# A minibinder at the strands and loops of an antirepressor domain

A phenylalanine on a β-strand, flanked by charged and polar residues, marked the binding site on the target, an antirepressor protein C-terminal domain-containing protein from Eubacteriales. Variants of an 85-residue helical minibinder were ranked against it. All structures were modelled rather than measured, so every effect on binding is a prediction.

Target sequence: MRNECIELAKHCIGMGKRKPYMRHGRQYYKPYRNYFATAGIGKDYEKCEMLVAAGYAERSGTKNQHGGYTYFLTRAGLNWLGNEIGVLIYDEED

Starting binder: MKLSRKMRRRFRQIVRGALDSSLEGAEPSRRERRLLDRLSREGLREILRRVRRAGAESERAAESIAFATADALAPIYGARLRALR

Predicted starting complex, target first:
């Protein structure tokens, strides 16, 4: 369960496609995106809601065309994820 | 209404999300990232224009406009991204 939330959070900020980089012996990552859209049911929905409950993500107020929401990691969520995987994660671009 | 920095950042991400299919699952190249950055800013400006024209008075209403606007822009912006591939 917790590992699955970590993988979803990494997906939310594009880390599966882009890799963290090394500077002065430390890993860093600057997200090129910060969003994750779900249907209103299923395992991904449950994981996103767990992140929201922990304060690590915020849910859109608007439902998407799939009947679910879009989620955005908070600063706390980025810090949490970074601590779990040993990476300093910046705010997403812009 | 005046949108917070947090909401403006969210709206840019909504625009980026609408363009995801145009990347076809691949990590964006440097050229693609630059265009995505430009398009997200253009999309944000269009969202803000439509929010003002609609007279939206809440963040929920502005967000709804942002999603609808991003969906409308996606075919146009997506074509520009695909042209880089």
């Amino acid at each position: 369960m917790r590992n699955e939330c970590i993988e979803l959070a990494k997906h939310c900020i594009g880390m599966g496609k882009r890799k963290p980089y090394m500077r002065h012996g430390r890993q860093y990552y600057k997200p090129y995106r910060n969003y994750f859209a779900t249907a209103g049911i299923g395992k991904d929905y449950e994981k996103c809601e767990m992140l929201v409950a922990a304060g690590y993500a915020e849910r859109s107020g608007t439902k998407n065309q799939h009947g679910g929401y879009t989620y955005f990691l908070t600063r706390a969520g980025l810090n949490w994820l970074g601590n779990e995987i040993g990476v300093l994660i910046y705010d997403e671009e812009d | 209404m005046k949108l917070s920095r947090k909401m403006r950042r969210r709206f840019r991400q909504i625009v980026r999300g609408a363009l995801d299919s145009s990347l076809e699952g691949a990590e964006p190249s440097r050229r693609e990232r630059r265009l995505l950055d430009r398009l997200s800013r253009e999309g944000l400006r269009e969202i803000l224009r439509r929010v003002r024209r609609a007279g939206a008075e809440s963040e929920r209403a502005a967000e709804s406009i942002a999603f609808a606007t991003a969906d409308a822009l996606a075919p146009i912006y997506g074509a520009r991204l695909r042209a880089l591939r």

The binder's first helix crossed that phenylalanine, F72, and reached target E58, the Y32–Y35 loop and the acidic tail, E92–D94. The following binder loop met target K17 and R18, while helix 3 lay against target S60, T62 and T70. Each mutant was made from, and compared with, the incumbent, the best design up to that point.

## The charged edges of the site

G25Y replaced a binder loop glycine whose backbone hydrogen-bonded to target K17. Here the substitution kept predicted binding about steady. The tyrosine only grazed K17, suggesting that the hydrogen bond mattered little or was offset by small adjustments elsewhere. The starting design remained the incumbent.

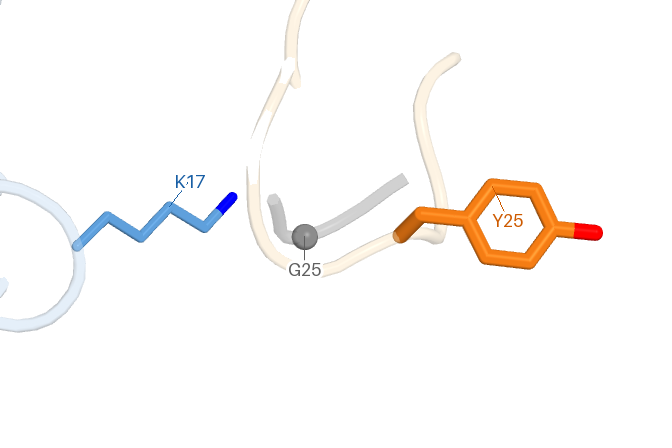
G25Y beside target K17, with the old side chain gray, the new one orange and the target blue. Only one of the repeated predictions is pictured each time, with dashes for its possible hydrogen bonds; only those that persist from model to model count as bonds in the text.

D37R reversed a charge on binder helix 2, where the aspartate lay near target E93 and D94. With D37R, the binder was predicted to grip the target better. The arginine hardly reached D94, so the gain probably came from relieving repulsion between acids. Binder R33 also settled against target Y32. This mutant became the incumbent.

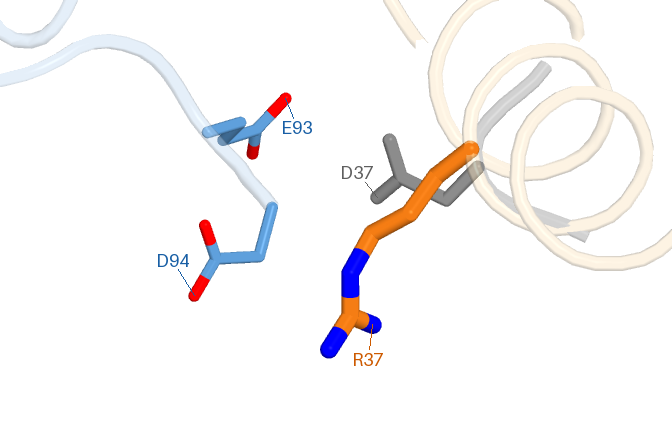
D37R with target E93 and D94.

E27Y put an aromatic ring in place of the binder loop glutamate that rested on target K17 and R18. The binder bearing E27Y was expected to stick far worse than the incumbent. No reliable placement emerged, but an acid plausibly suited these basic neighbours better than a bulky neutral ring.

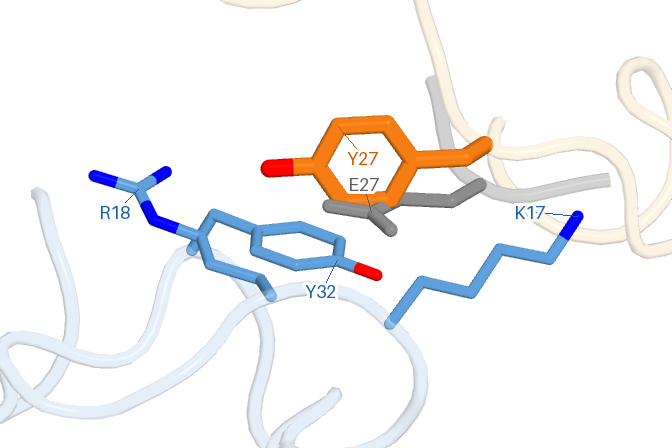
E27Y overlaid on the earlier pose, near target K17, R18 and Y32.

## The strand surface and its adjoining loops

F67Y added a hydroxyl to the helix 3 ring that lay on target S60, T62 and T70. The mutant was predicted to associate far less readily than the incumbent. Its position was uncertain; the hydroxyl may have lacked room or a hydrogen-bonding partner, even among these polar residues.

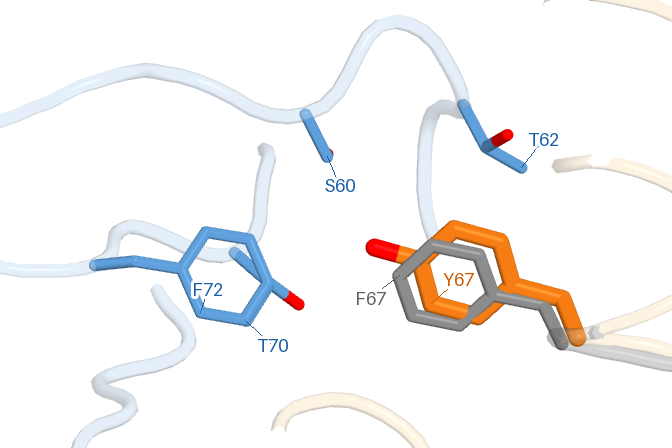
F67Y overlaid on the earlier pose, with target S60, T62, T70 and F72.

R12H altered a helix 1 arginine that touched target D94 and formed a salt bridge with it. On evaluation, computed binding was far weaker than the incumbent's, with no dependable complex. Histidine, shorter and mostly neutral, probably complemented the acidic tail poorly.

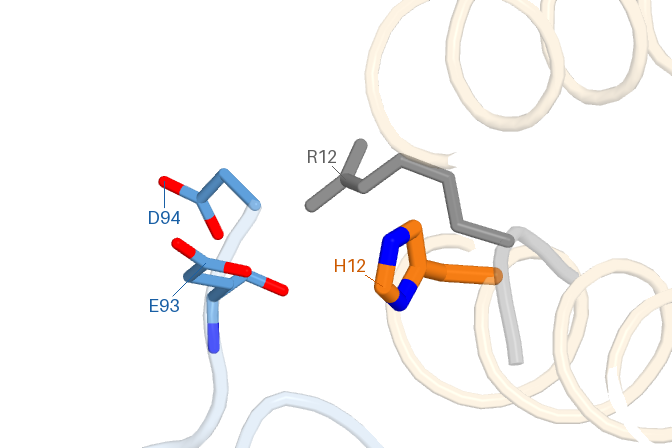
R12H overlaid on the earlier pose, beside target E93 and D94.

R10F replaced a helix 1 arginine that paired with target E58 and leaned on target F72. Here the substitution sharply lowered predicted binding, and the binder could not be placed with confidence. Arginine offers both a charged tip and a stem for packing, and a ring could presumably supply only the packing.

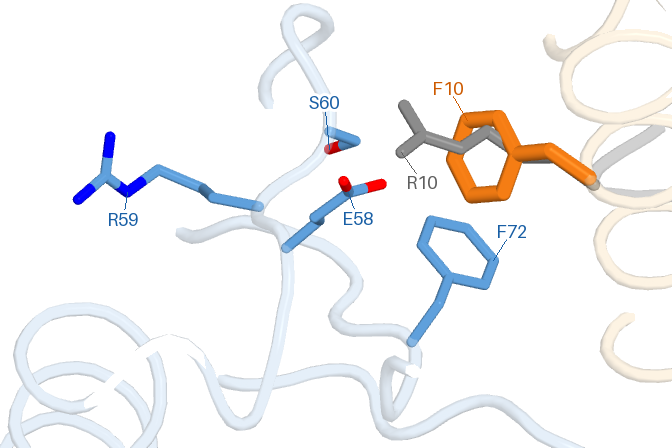
R10F overlaid on the earlier pose, with target E58 and F72.

Q13F changed the helix 1 glutamine that nestled among target R33, N34, F72 and E92 and hydrogen-bonded to the N34 backbone. With Q13F, the modelled grip was far worse. No trustworthy pose resulted, though a rigid ring may have been too large for this space.

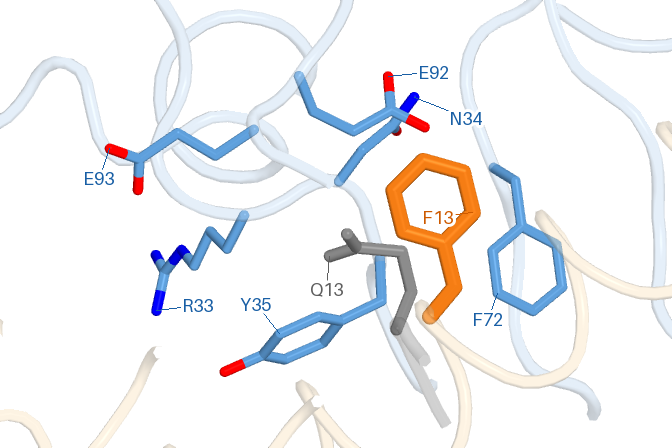
Q13F overlaid on the earlier pose, among target R33, N34, F72 and E92.

Q13D exchanged the same glutamine for a short acid. The binder bearing it was predicted to stick far worse than the incumbent and had no settled placement. Aspartate could not donate glutamine's hydrogen bond, and it probably brought an unwelcome charge toward target E92.

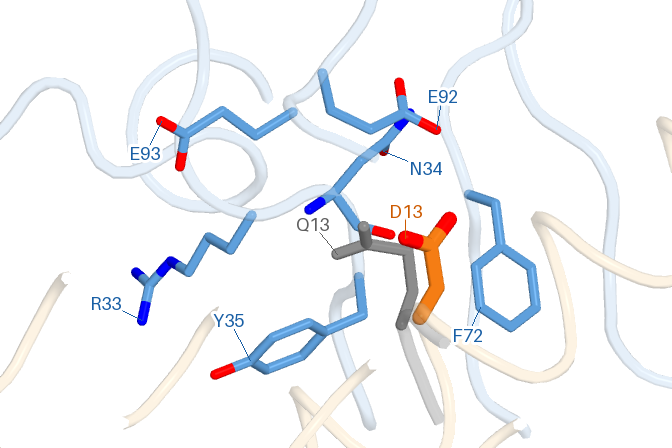
Q13D overlaid on the earlier pose, near target N34, F72 and E92.

K6G removed the helix 1 lysine that formed a salt bridge with target E58. This mutant was expected to associate far less readily than the incumbent. The binder adopted a different pose, in which the glycine made no lasting contact. Both the lost charge pair and glycine's tendency to loosen helices could have contributed.

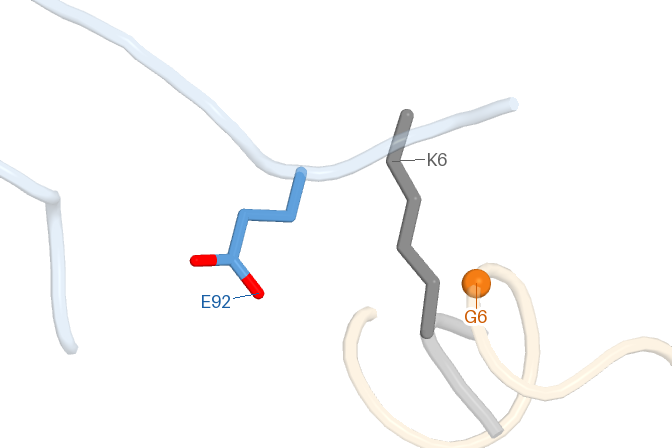
K6G near target E92, with the old binder overlaid on the new pose.

Q13M traded the binder glutamine, and its hydrogen bond to target N34, for a flexible nonpolar chain. Once evaluated, the mutant was predicted to bind far more weakly than the incumbent. Methionine lay along target P31 through N34 in a shifted pose. Binder R9 switched from target E92 to D91, and binder K6 and R10 lost target E58, losses that apparently outweighed the new packing.

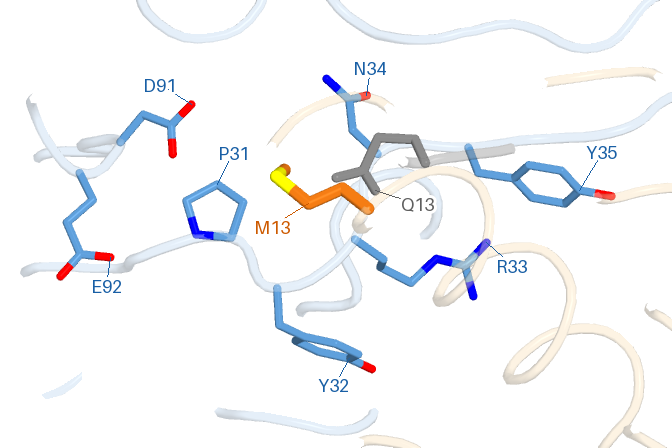
Q13M with target P31, Y32, R33 and N34.

Q13H placed a polar ring where that glutamine had met target N34 and F72. Here the substitution greatly lowered computed binding. The pose shifted, histidine rested only on target R33, and binder P28 left target Y32. Hydrogen-bonding ability seemed insufficient without a suitable shape.

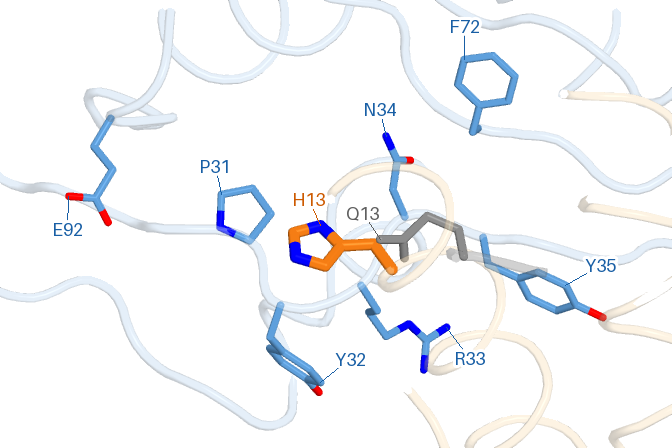
Q13H among target Y32, R33, N34 and F72.

## Around the target's Y32 and K17

R16M replaced a helix 1 arginine that hydrogen-bonded to the backbone of target Y32. With R16M, the binder was predicted to grip better. Methionine lay against target Y32, R33 and Y35, while binder R5 and R41 picked up contacts with target D94. A flexible, uncharged chain probably suited the tyrosines and avoided placing a positive charge beside target R33. The new incumbent carried R16M+D37R.

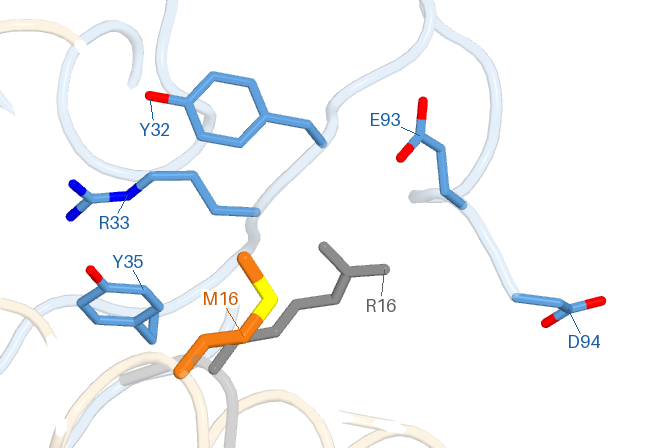
R16M with target Y32, R33 and Y35.

R10H+M16Y+G17V+E27Q altered helix 1 and the following loop. Binder R10 had engaged target E58 and F72, M16 had covered target Y32, R33 and Y35, G17 had brushed target Y35, and E27 had met target G16 and K17. The binder bearing this set was expected to stick far worse than the incumbent. It yielded no reliable complex. Losing the R10 salt bridge was a plausible cause, but no single substitution could be blamed.

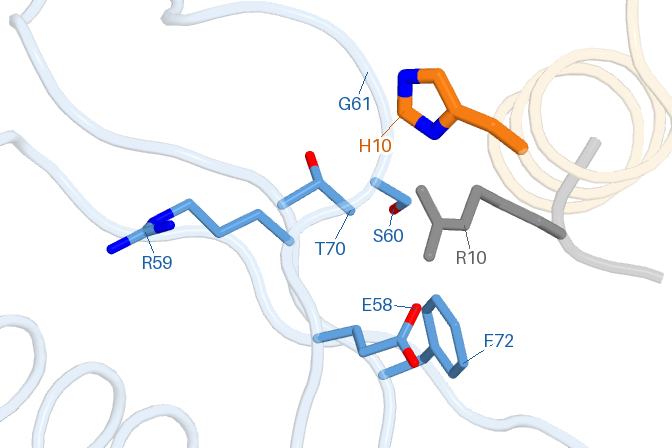
R10H, from the combined mutant, with target E58, S60 and F72.

R5E+Q13L+E27D+P28Y altered the same segments. Binder R5 had paired with target D94, Q13 had met target R33, N34 and F72, E27 had touched target G16 and K17, and P28 had rested on target Y32. The mutant was predicted to associate more readily than the incumbent.

Binder L13 fitted against target N34, F72 and E92, suggesting that glutamine's hydrogen bond was dispensable in this setting. D27 formed a salt bridge with target R18, and Y28 lay on target K17 and Y32, hydrogen-bonding to the lysine. E5 had no persistent partner. Binder D20 also exchanged target Y35 for K17 and Y32. This denser network may have explained the gain, although the credit belonged to the set. All four substitutions were carried forward.

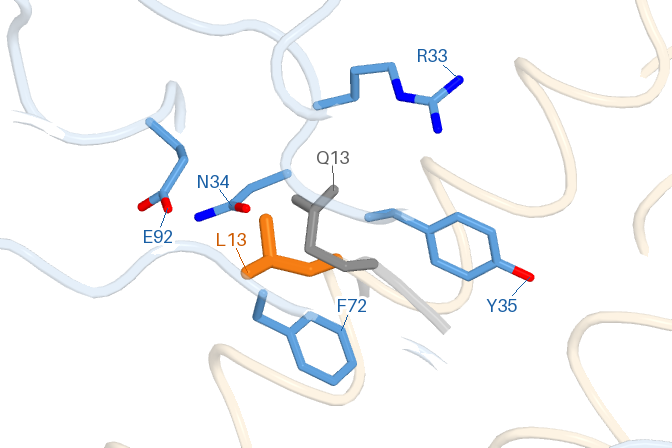
Q13L, from the combined mutant, with target N34, F72 and E92.

D20E lengthened the helix 1 aspartate that bridged target K17 and R33 and hydrogen-bonded to target Y32. On evaluation, predicted binding was far weaker than the incumbent's, and no convincing pose remained. Since the charge was unchanged, the network probably depended on aspartate's shorter reach.

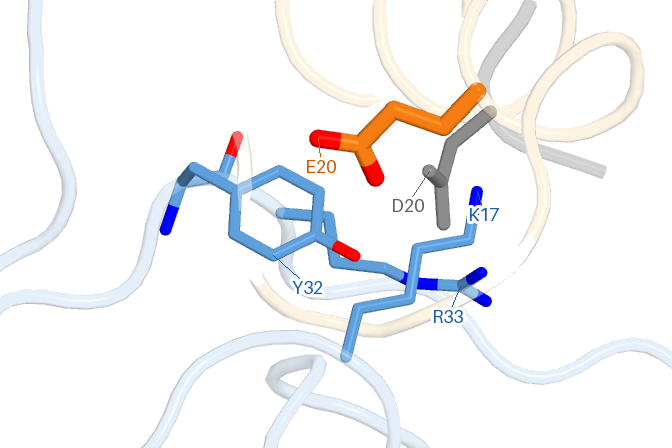
D20E overlaid on the earlier pose, among target K17, Y32 and R33.

D27E restored glutamate in the binder loop, where aspartate touched target K17 and paired with target R18. Here the substitution lowered predicted binding. Glutamate only skimmed K17, the pose shifted, and helix 1 lost its salt bridges to target E58 and E92. This reversal isolated a contribution from D27, whose shorter chain seemed better placed for R18.

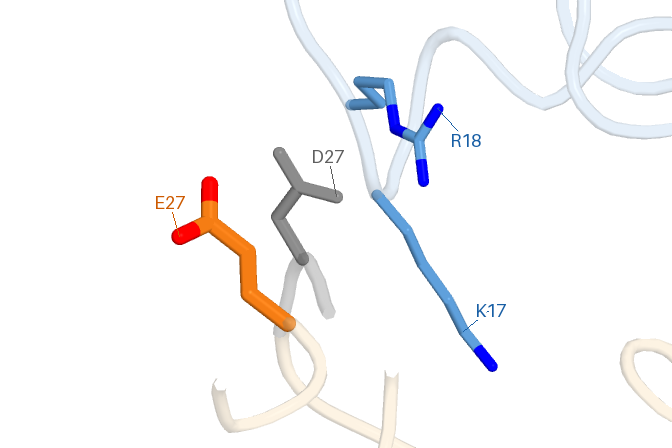
D27E beside target K17 and R18.

D27R reversed the charge of that same partner of target R18. With D27R, the modelled grip was worse than the incumbent's. The arginine sat near target K19 in a shifted pose that again lacked those helix 1 salt bridges. Repulsion from the basic loop was a likely cause.

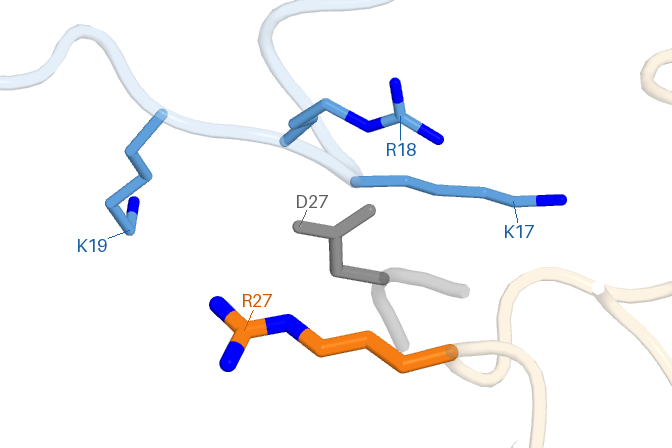
D27R with target K17, R18 and K19.

## The helices over the target's strands

R9A+R10M+L13A+I14P changed a stretch of helix 1. Binder R9 and R10 had paired with target E92 and E58, respectively, and R10, L13 and I14 had covered target F72. The binder bearing these substitutions was predicted to stick far worse than the incumbent and could not be reliably positioned. Lost charges, reduced packing and a helix-breaking proline were all possible causes, and their effects could not be separated.

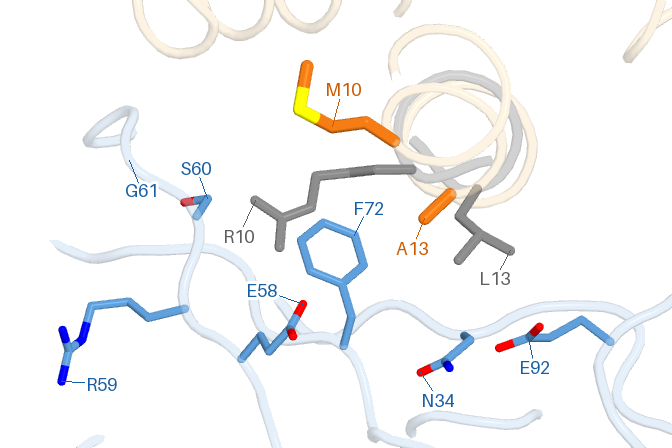
L13A and R10M overlaid on the earlier pose, with target N34, E58, F72 and E92.

F67D put an acid in place of the helix 3 ring that covered target S60, T62 and T70. The mutant was expected to associate far less readily than the incumbent, and its placement was unresolved. Together with F67Y, it suggested that this patch preferred a wholly nonpolar ring.

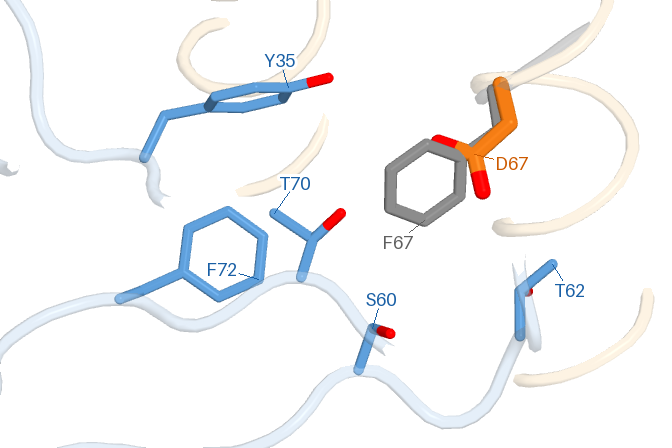
F67D overlaid on the earlier pose, near target S60, T62 and T70.

## The interface as a whole

The best design was R5E+Q13L+R16M+E27D+P28Y+D37R. Its interface was modelled with confidence, and its predicted binding was far better than that of the start.

Final binder: MKLSEKMRRRFRLIVMGALDSSLEGADYSRRERRLLRRLSREGLREILRRVRRAGAESERAAESIAFATADALAPIYGARLRALR

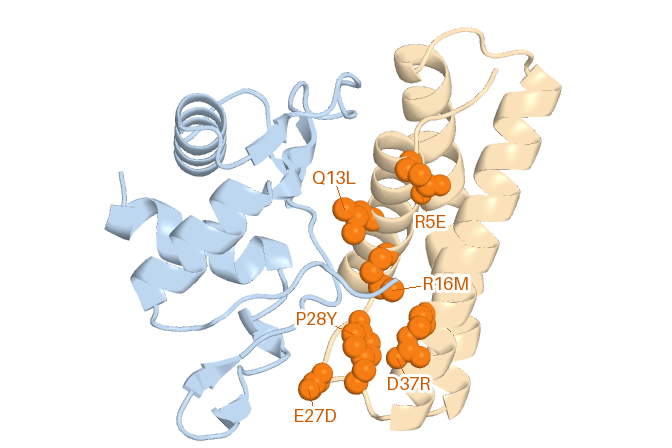
The final complex, with the target pale blue, the binder pale orange and side chains that differ from the start as orange spheres.

The predictions favored a binder that matched the target's separate patches of charge. Basic side chains at binder positions 6, 9, 10 and 12 suited target E58 and the acidic tail, although position 9 was never varied alone, and arginine was preferred to an acid at 37. Toward target K17, R18 and R33, the preference was for short acids, with aspartate outranking glutamate at both 20 and 27.

For packing, the predictions favored methionine at binder position 16 against the target's Y32 loop, and phenylalanine at 67 over target S60, T62 and T70. Binder L13 and I14 covered target F72, and Y28 lay against target K17 and Y32, though their individual contributions were not isolated. The changes to avoid were rings, aspartate or methionine at 13, glycine at 6, rings replacing the arginines at 10 and 12, tyrosine or arginine at 27, and added polarity at 67.